The target is a pyrin domain-containing protein from Podarcis muralis.

Target sequence: MEKTIADCLMSTLENLWEDELKRFKLKLNEFPLREGYDNIPLGTLEKADAVDLSHHLLSFYLEDYAVQVTAEVLRAINCRNEAQRLLVLTGKE

Starting nanobody sequence: QVQLVESGGRLVQTGGSLRLSCAASGDTFRIDAMGWFRQAPGKEREFVAAIEVKDGSTYYADSVAGRFTISRDNAKNTVALQMNSLKPEDTAIYYCAALVEVRGEDFYLYWGQGTQVTVSS

Computed backbone of the complex, before any changes:
């Protein structure tokens, strides 16, 4: 089945363990972003499952930057394999 | 170690079709995904397409979506790129790539030597 960048983000986040997803949300909330972008509010992130979170990343950061932010946050929480896989499959390696 | 060998690159006319093939050998049991990248003269290498080994999910760069189709023959550890409606801007060296899991935690990206595709006006 052909997958979009949104599908790739969703499946990447769905494959995180529960504790990893918690760490991802906390790190994402505080993560330093490129000028012109705001962090997603913690209250929004706390309620989000992986599907919601992929949508929020795309809404806040648009497609290319959402992938970049996701990969950087994954690395910051020691999910380096997941980050590299995401970058390769979306062509942002 | 994984070795990748591409084949099928040649000169074709605009609007034509071409099929590239890539065979993987060596430690192929750990391949997570395979794909194609390309590099035109004076440009950076760019992603073209990828396919996941486990479920056959495919990914395409916007510039080739709808024109190129990636497929995999699981029995032979080969991946193919069917290229239709070719344009001069598709001219490039096409590299096969494999994402390989090593020691359970790290991924490494292995590359073939490339095959030249030239699309004439």
């Amino acid at each position: 089945m052909e997958k979009t960048i949104a599908d790739c983000l969703m499946s990447t986040l769905e494959n995180l363990w529960e504790d990893e997803l918690k760490r991802f949300k906390l790190k994402l909330n505080e993560f330093p972003l490129r000028e012109g972008y705001d962090n997603i509010p913690l209250g929004t992130l706390e309620k989000a499952d992986a599907v919601d979170l992929s949508h929020h990343l795309l809404s806040f950061y648009l497609e290319d930057y959402a992938v970049q932010v996701t990969a950087e946050v994954l690395r910051a929480i020691n999910c380096r394999n997941e980050a590299q896989r995401l970058l390769v499959l979306t062509g942002k390696e | 170690q994984v070795q990748l060998v591409e084949s099928g690159g040649r000169l074709v006319q605009t609007g034509g079709s071409l099929r590239l093939s890539c065979a993987a050998s060596g430690d192929t049991f750990r391949i997570d995904a395979m794909g194609w990248f390309r590099q035109a003269p004076g440009k950076e290498r760019e992603f073209v397409a990828a396919i996941e080994v486990k479920d056959g999910s495919t990914y395409y760069a916007d510039s080739v979506a709808g024109r190129f189709t990636i497929s995999r023959d699981n029995a032979k550890n080969t991946v193919a790129l069917q290229m239709n409606s070719l344009k001069p801007e598709d001219t490039a060296i096409y590299y096969c790539a494999a994402l390989v899991e090593v020691r359970g935690e790290d991924f490494y990206l292995y590359w073939g030597q490339g095959t030249q595709v030239t699309v004439s006006s």

All structures and effects on binding described here are computational predictions, not measurements.

The first step is Gly56Asn in the binder's CDR2, where the glycine only grazes target Met1. The variant is a better predicted binder and becomes the current lead. Asn56 makes the same marginal contact, so the contacts do not explain the gain.

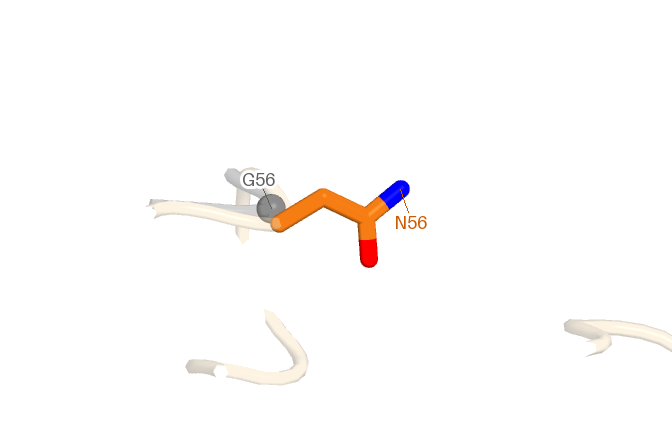
Gly56Asn is shown with the old residue in gray and the new one in orange; target residues, blue in the close-ups, are too distant to appear here. The close-ups each come from a single predicted structure, whose polar contacts are dashed; a bond that most other predictions lack is treated as absent in the text.

Phe107Asn replaces a CDR3 ring that rests against target Asn81 and Arg85, at a position whose backbone hydrogen-bonds to Asn81. The substitution is predicted to strengthen binding and is kept. Asn107 retains the packing and backbone bond with Asn81 and adds a side-chain hydrogen bond to it, although the Arg85 contact and the backbone bond from binder Asp106 to Asn81 are lost. A compact polar group probably suits this polar patch better than an aromatic ring.

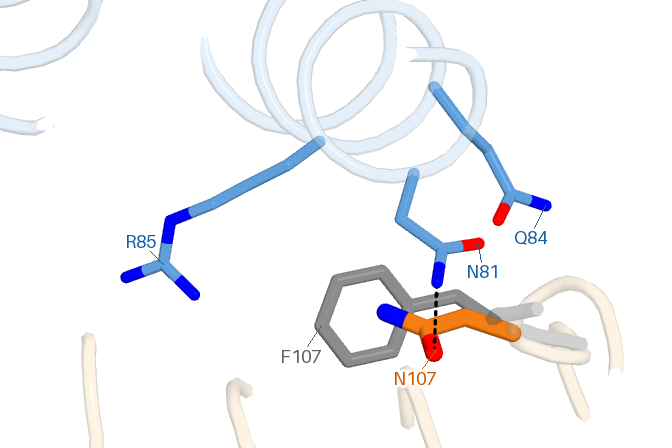
Phe107Asn is shown with target Asn81, Gln84 and Arg85.

Leu99Glu alters a CDR3 residue that lies against target Gln84 and Arg85. Binding is predicted to weaken sharply, and Leu99 stays. The variant cannot be placed reliably on the target. Although an acid might seem a good partner for arginine, the leucine probably covers the nonpolar stems of these side chains, where a charge would be costly to bury.

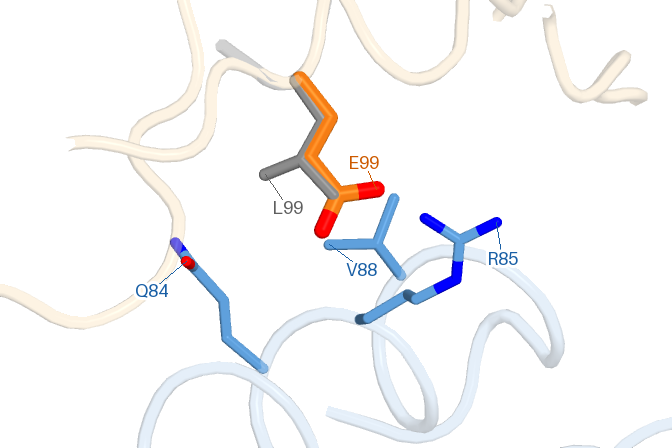
Leu99Glu is overlaid on the earlier design's pose, with target Gln84, Arg85 and Val88.

In CDR2, Asp55Phe replaces an acid in marginal contact with target Lys3. The result is a poorer predicted binder than the current lead and is dropped. Phe55 finds no stable partner, and binder Asn107 loses its side-chain bond to target Asn81, while binder Leu109 gains contact with target Glu93. The substitution may trade a weak electrostatic attraction for an exposed hydrophobic ring.

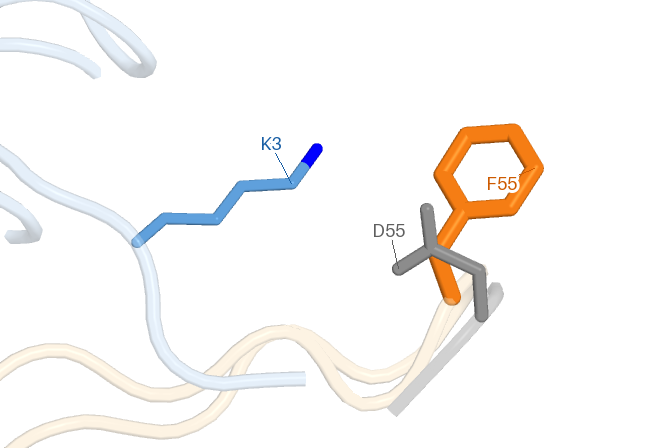
Asp55Phe is shown with target Lys3.

Ser57Ala+Asn107Ser changes CDR2 and CDR3 together. Ser57 packs against and hydrogen-bonds to target Lys3, and Asn107 does the same with target Asn81. Predicted binding is essentially unchanged, and neither substitution is adopted. Ala57 keeps the packing without the hydrogen bond, Ser107 preserves the Asn81 contacts and also bonds to target Gln84, and binder Asp55 gains a salt bridge to Lys3. Both positions seem to tolerate small residues, though a loss and a gain could be cancelling.

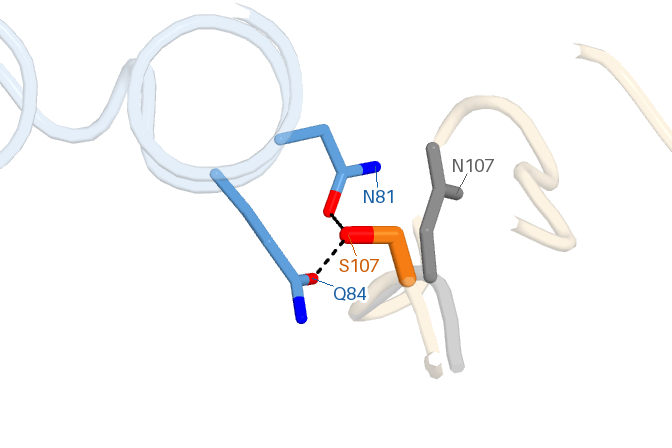
Asn107Ser is shown with target Asn81 and Gln84.

The next step is Asp32Asn+Thr58Asp. Asp32 in CDR1 forms a salt bridge with target Arg85, while Thr58 in CDR2 pairs its backbone with that of target Met1 and Lys3. The pair is predicted to diminish binding greatly and is discarded. No reliable binding mode emerges. Neutralizing Asp32 removes a charge pair, and Asp58 may be repelled by target Glu2, but the two effects cannot be separated.

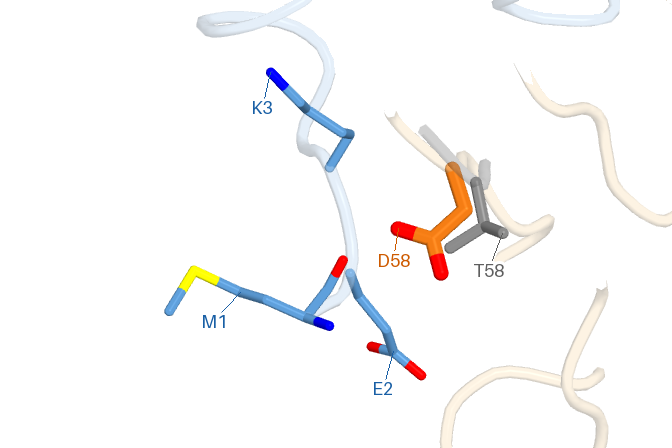
Thr58Asp is shown with target Met1, Glu2 and Lys3.

Glu52Asp+Asn56Gly shortens one CDR2 acid and restores the starting glycine. Glu52 forms salt bridges with target Lys3 and Arg85 and touches Leu89, whereas Asn56 merely brushes target Met1. This combination is predicted to boost binding and becomes the current lead. Asp52 keeps only the Arg85 bridge, and Gly56 makes a backbone hydrogen bond with Met1. Binder Phe47, Ala50 and Leu99 gain packing against target Thr90, Leu89 and Val88, respectively. The shorter acid may let the surfaces settle closer, although neither substitution is tested alone.

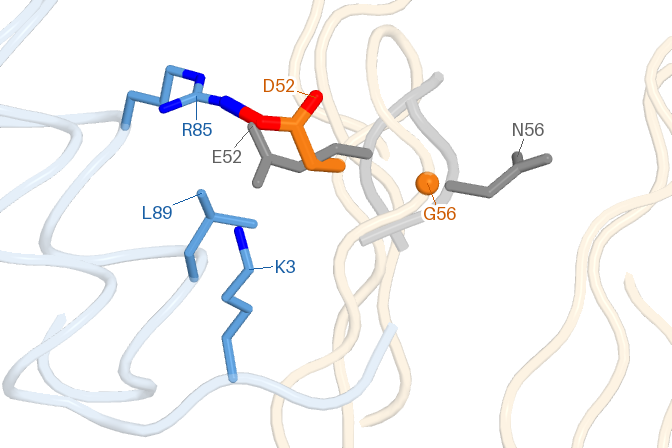
Glu52Asp+Asn56Gly is shown with target Lys3, Arg85 and Leu89.

Leu99Lys replaces the binder leucine that now contacts target Gln84, Arg85 and Val88. The variant is a much poorer predicted binder, so the current lead stands. Its position on the target is uncertain. Since both charges fare badly here, the likely cause is loss of hydrophobic packing, perhaps compounded for lysine by repulsion from Arg85.

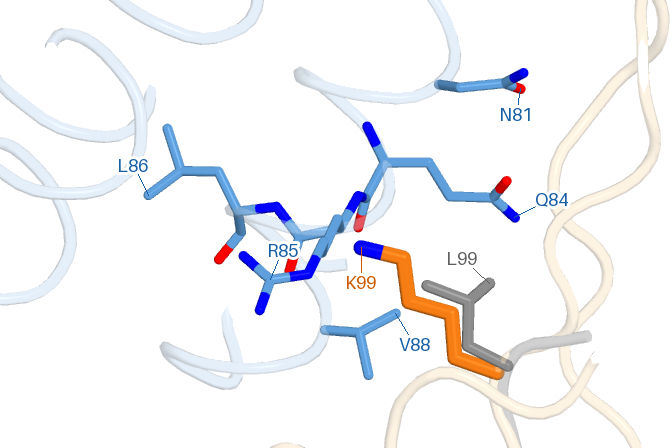
Leu99Lys is overlaid on the earlier design's pose, with target Asn81, Gln84, Arg85, Leu86 and Val88.

Asn107Asp puts an acid in place of the binder amide that packs against and hydrogen-bonds to target Asn81. It makes little difference to predicted binding, and Asn107 is retained. Aspartate reproduces those contacts, while binder Asp32 loses its salt bridge to target Arg85. Size and hydrogen bonding appear to matter more than charge at position 107.

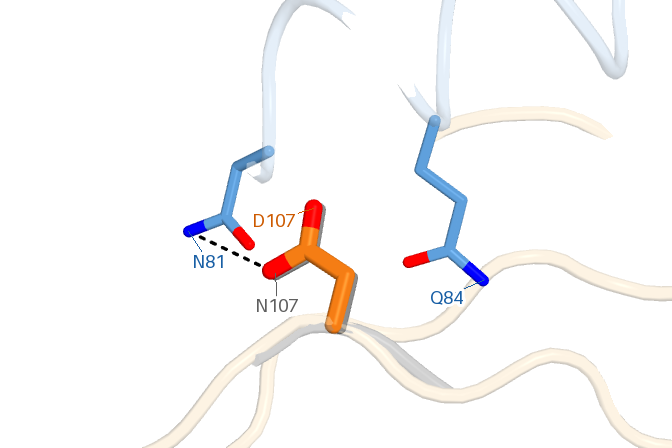
Asn107Asp is shown with target Asn81 and Gln84.

In Tyr59Glu+Asp106Ala, the CDR2 tyrosine being replaced lies across target Lys3, Cys8 and Leu89, and the CDR3 aspartate packs and forms a salt bridge with target Arg80. Together the substitutions are predicted to weaken binding severely, and both are rejected. Neither new residue holds a lasting contact, and the binder sits differently on the target. Loss of the aromatic packing is a plausible cause, but the missing salt bridge may also contribute.

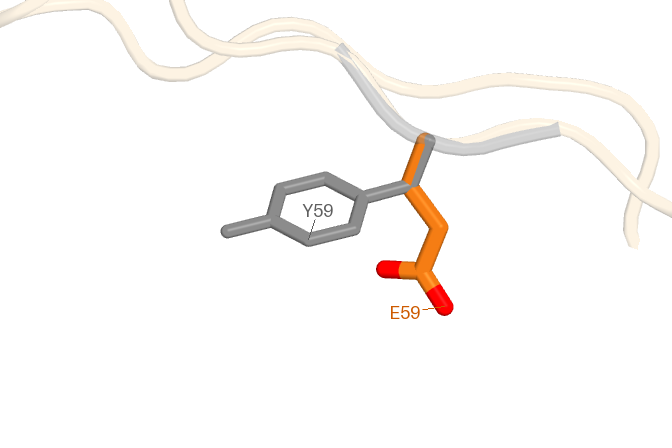
Tyr59Glu is shown with the old binder overlaid on the new pose and no target residue near enough to draw.

Asp32Glu lengthens the CDR1 acid paired with target Arg85. Predicted binding stays about level, and the current lead keeps Asp32. Glutamate forms the same salt bridge, suggesting that the site accepts the extra length without profiting from it.

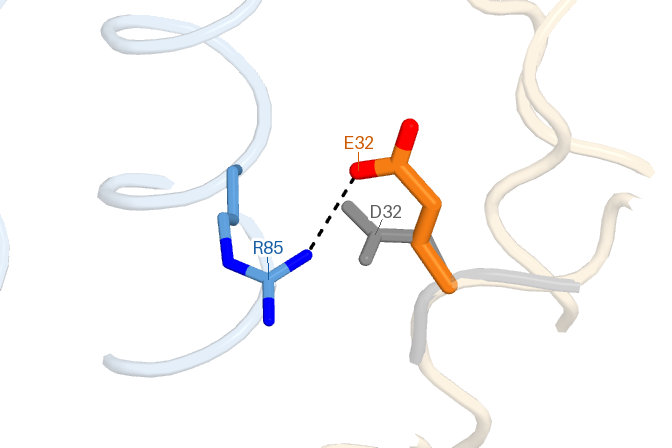
Asp32Glu is shown with target Arg85.

Val53Trp enlarges a CDR2 residue that has no persistent contact with the target. It yields a better predicted binder and is carried forward. Trp53 has no such contact either, and several interactions disappear: the Asp32 salt bridge to target Arg85, the Gly56 backbone bond to target Met1 and the Asn107 side-chain bond to target Asn81. The contacts do not account for the improvement.

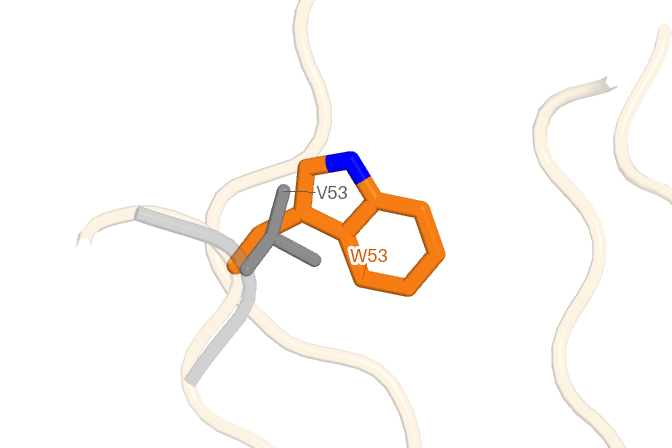
Val53Trp is shown with no target residue near enough to draw.

Asp32Trp+Tyr108Glu replaces an aspartate that now only skims target Arg85 and a CDR3 tyrosine with no stable target contact. Binding is predicted to strengthen, and both substitutions enter the current lead. Trp32 lies against target Asn81 and Arg85, while Glu108 just reaches target Arg80. Binder Thr58 gains a hydrogen bond to the backbone of target Glu2, and binder Asn107 bonds to Arg80 through both backbone and side chain. An indole can stack against arginine and cover more of the helix, which may explain the gain, although Glu108 could share the credit.

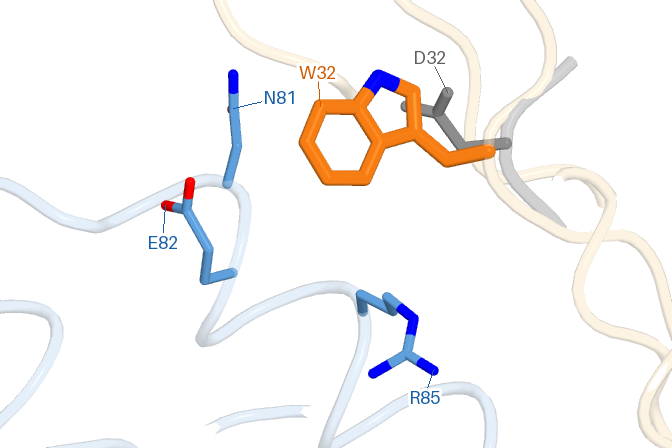
Asp32Trp is shown with target Asn81, Glu82 and Arg85.

Leu109Phe changes a CDR3 residue nestled against target Val88 and Glu93. The substitution is predicted to diminish binding sharply and is not kept. No dependable model of the complex results. Because hydrophobicity is preserved, the likely problem is shape, with the larger, rigid ring unable to fit where leucine does.

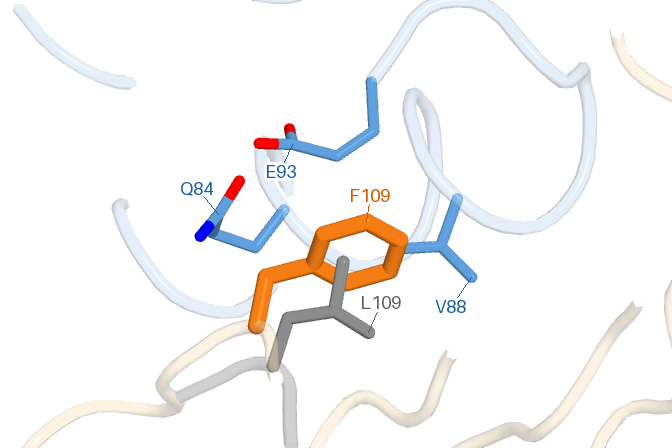
Leu109Phe is shown with target Gln84, Val88 and Glu93.

Asp52Gly removes the binder side chain that forms a salt bridge with target Arg85 and touches Leu89. This gives a far poorer predicted binder, and Asp52 remains. Gly52 scarcely reaches either residue, and binder Asp55 pairs with Arg85 instead. Binder Ser57 loses its packing against target Lys3, and Thr58 loses hydrogen bonds to the backbone of target Met1 and Glu2. Asp52 probably helps hold CDR2 in position, a role that the replacement salt bridge does not seem to fill.

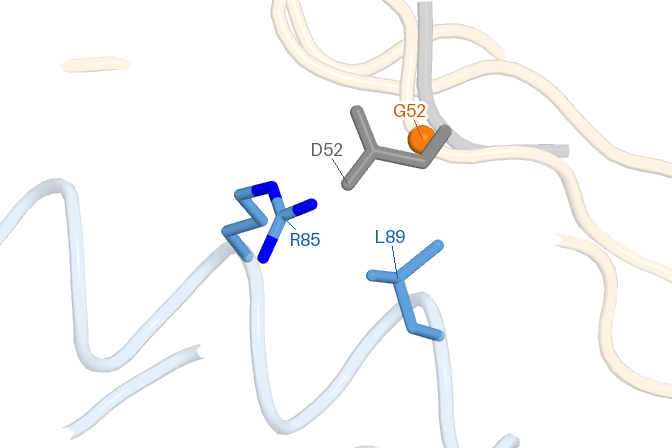
Asp52Gly is shown with target Arg85 and Leu89.

Thr58Ile+Asn107Tyr alters two polar binder residues. Thr58 pairs backbones with target Met1 and Lys3 and uses its hydroxyl to bond to the backbone of Met1 and Glu2, while Asn107 hydrogen-bonds to target Arg80 and Asn81. The pair is predicted to weaken binding and is set aside. Both positions keep their backbone bonds but lose those made by their side chains. Binder Trp32 also loses its packing against target Asn81 and Arg85, and binder Asp106 exchanges packing for a salt bridge with Arg80. The lost hydrogen bonds may be responsible, consistent with the earlier preference for a small polar residue at 107, but neither substitution is isolated.

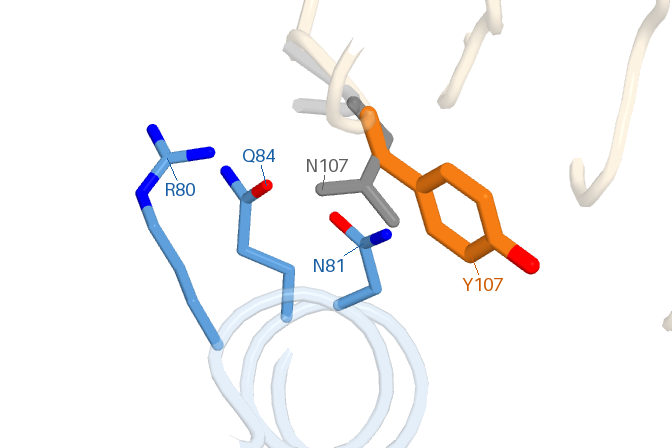
Asn107Tyr is shown with target Arg80, Asn81 and Gln84.

Tyr59Trp enlarges the CDR2 ring seated against target Lys3, Thr4, Cys8 and Leu89. Binding is predicted to diminish greatly, so Tyr59 is retained. The variant has no well-defined placement on the target. The site probably fits tyrosine too closely to admit the broader indole.

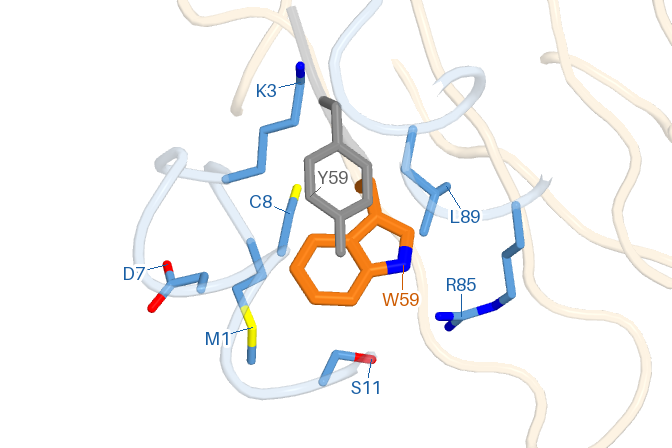
Tyr59Trp is shown with nearby target residues including Lys3, Cys8, Arg85 and Leu89.

The best design overall carries Asp32Trp+Glu52Asp+Val53Trp+Phe107Asn+Tyr108Glu, with position 56 back to glycine. It is a far better predicted binder than the starting nanobody, and its interface is modelled with confidence.

Final sequence: QVQLVESGGRLVQTGGSLRLSCAASGDTFRIWAMGWFRQAPGKEREFVAAIDWKDGSTYYADSVAGRFTISRDNAKNTVALQMNSLKPEDTAIYYCAALVEVRGEDNELYWGQGTQVTVSS

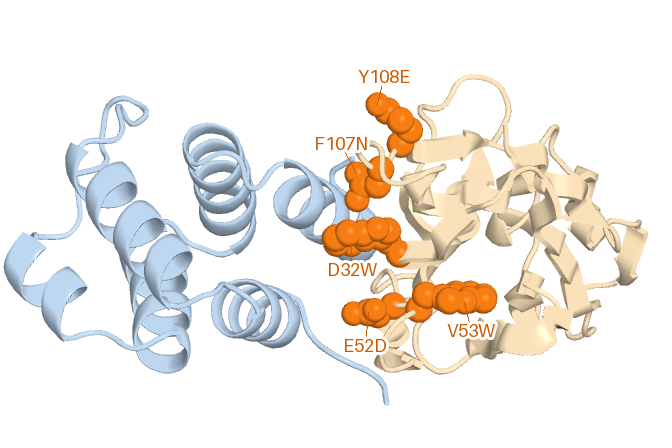
The final complex is shown with the target in pale blue, the binder in pale orange and the side chains that differ from the start as orange spheres.

The predictions favor a binder that engages both the target's helix from Arg80 to Leu89 and its N-terminal residues. The nonpolar contacts come chiefly from binder Tyr59 against target Lys3, Thr4, Cys8 and Leu89, Leu99 against target Gln84, Arg85 and Val88, and Leu109 against target Val88 and Glu93. Around these, the favored residues are a short acid at 52 to pair with target Arg85, threonine at 58 to bond to the N-terminal backbone, and a small hydrogen-bonding residue at 107 beside target Arg80 and Asn81. Tryptophan at 32 covers target Asn81 and Arg85, though its predicted benefit is seen only together with Glu108, and tryptophan at 53 is favored for reasons the contacts do not reveal.

The predictions argue against a charge of either sign at binder position 99, larger rings at 59 or 109, removal of the acid at 52 and phenylalanine at 55. They also disfavor aromatic residues at 107 and, on the evidence of paired substitutions only, acids at 58 or 59.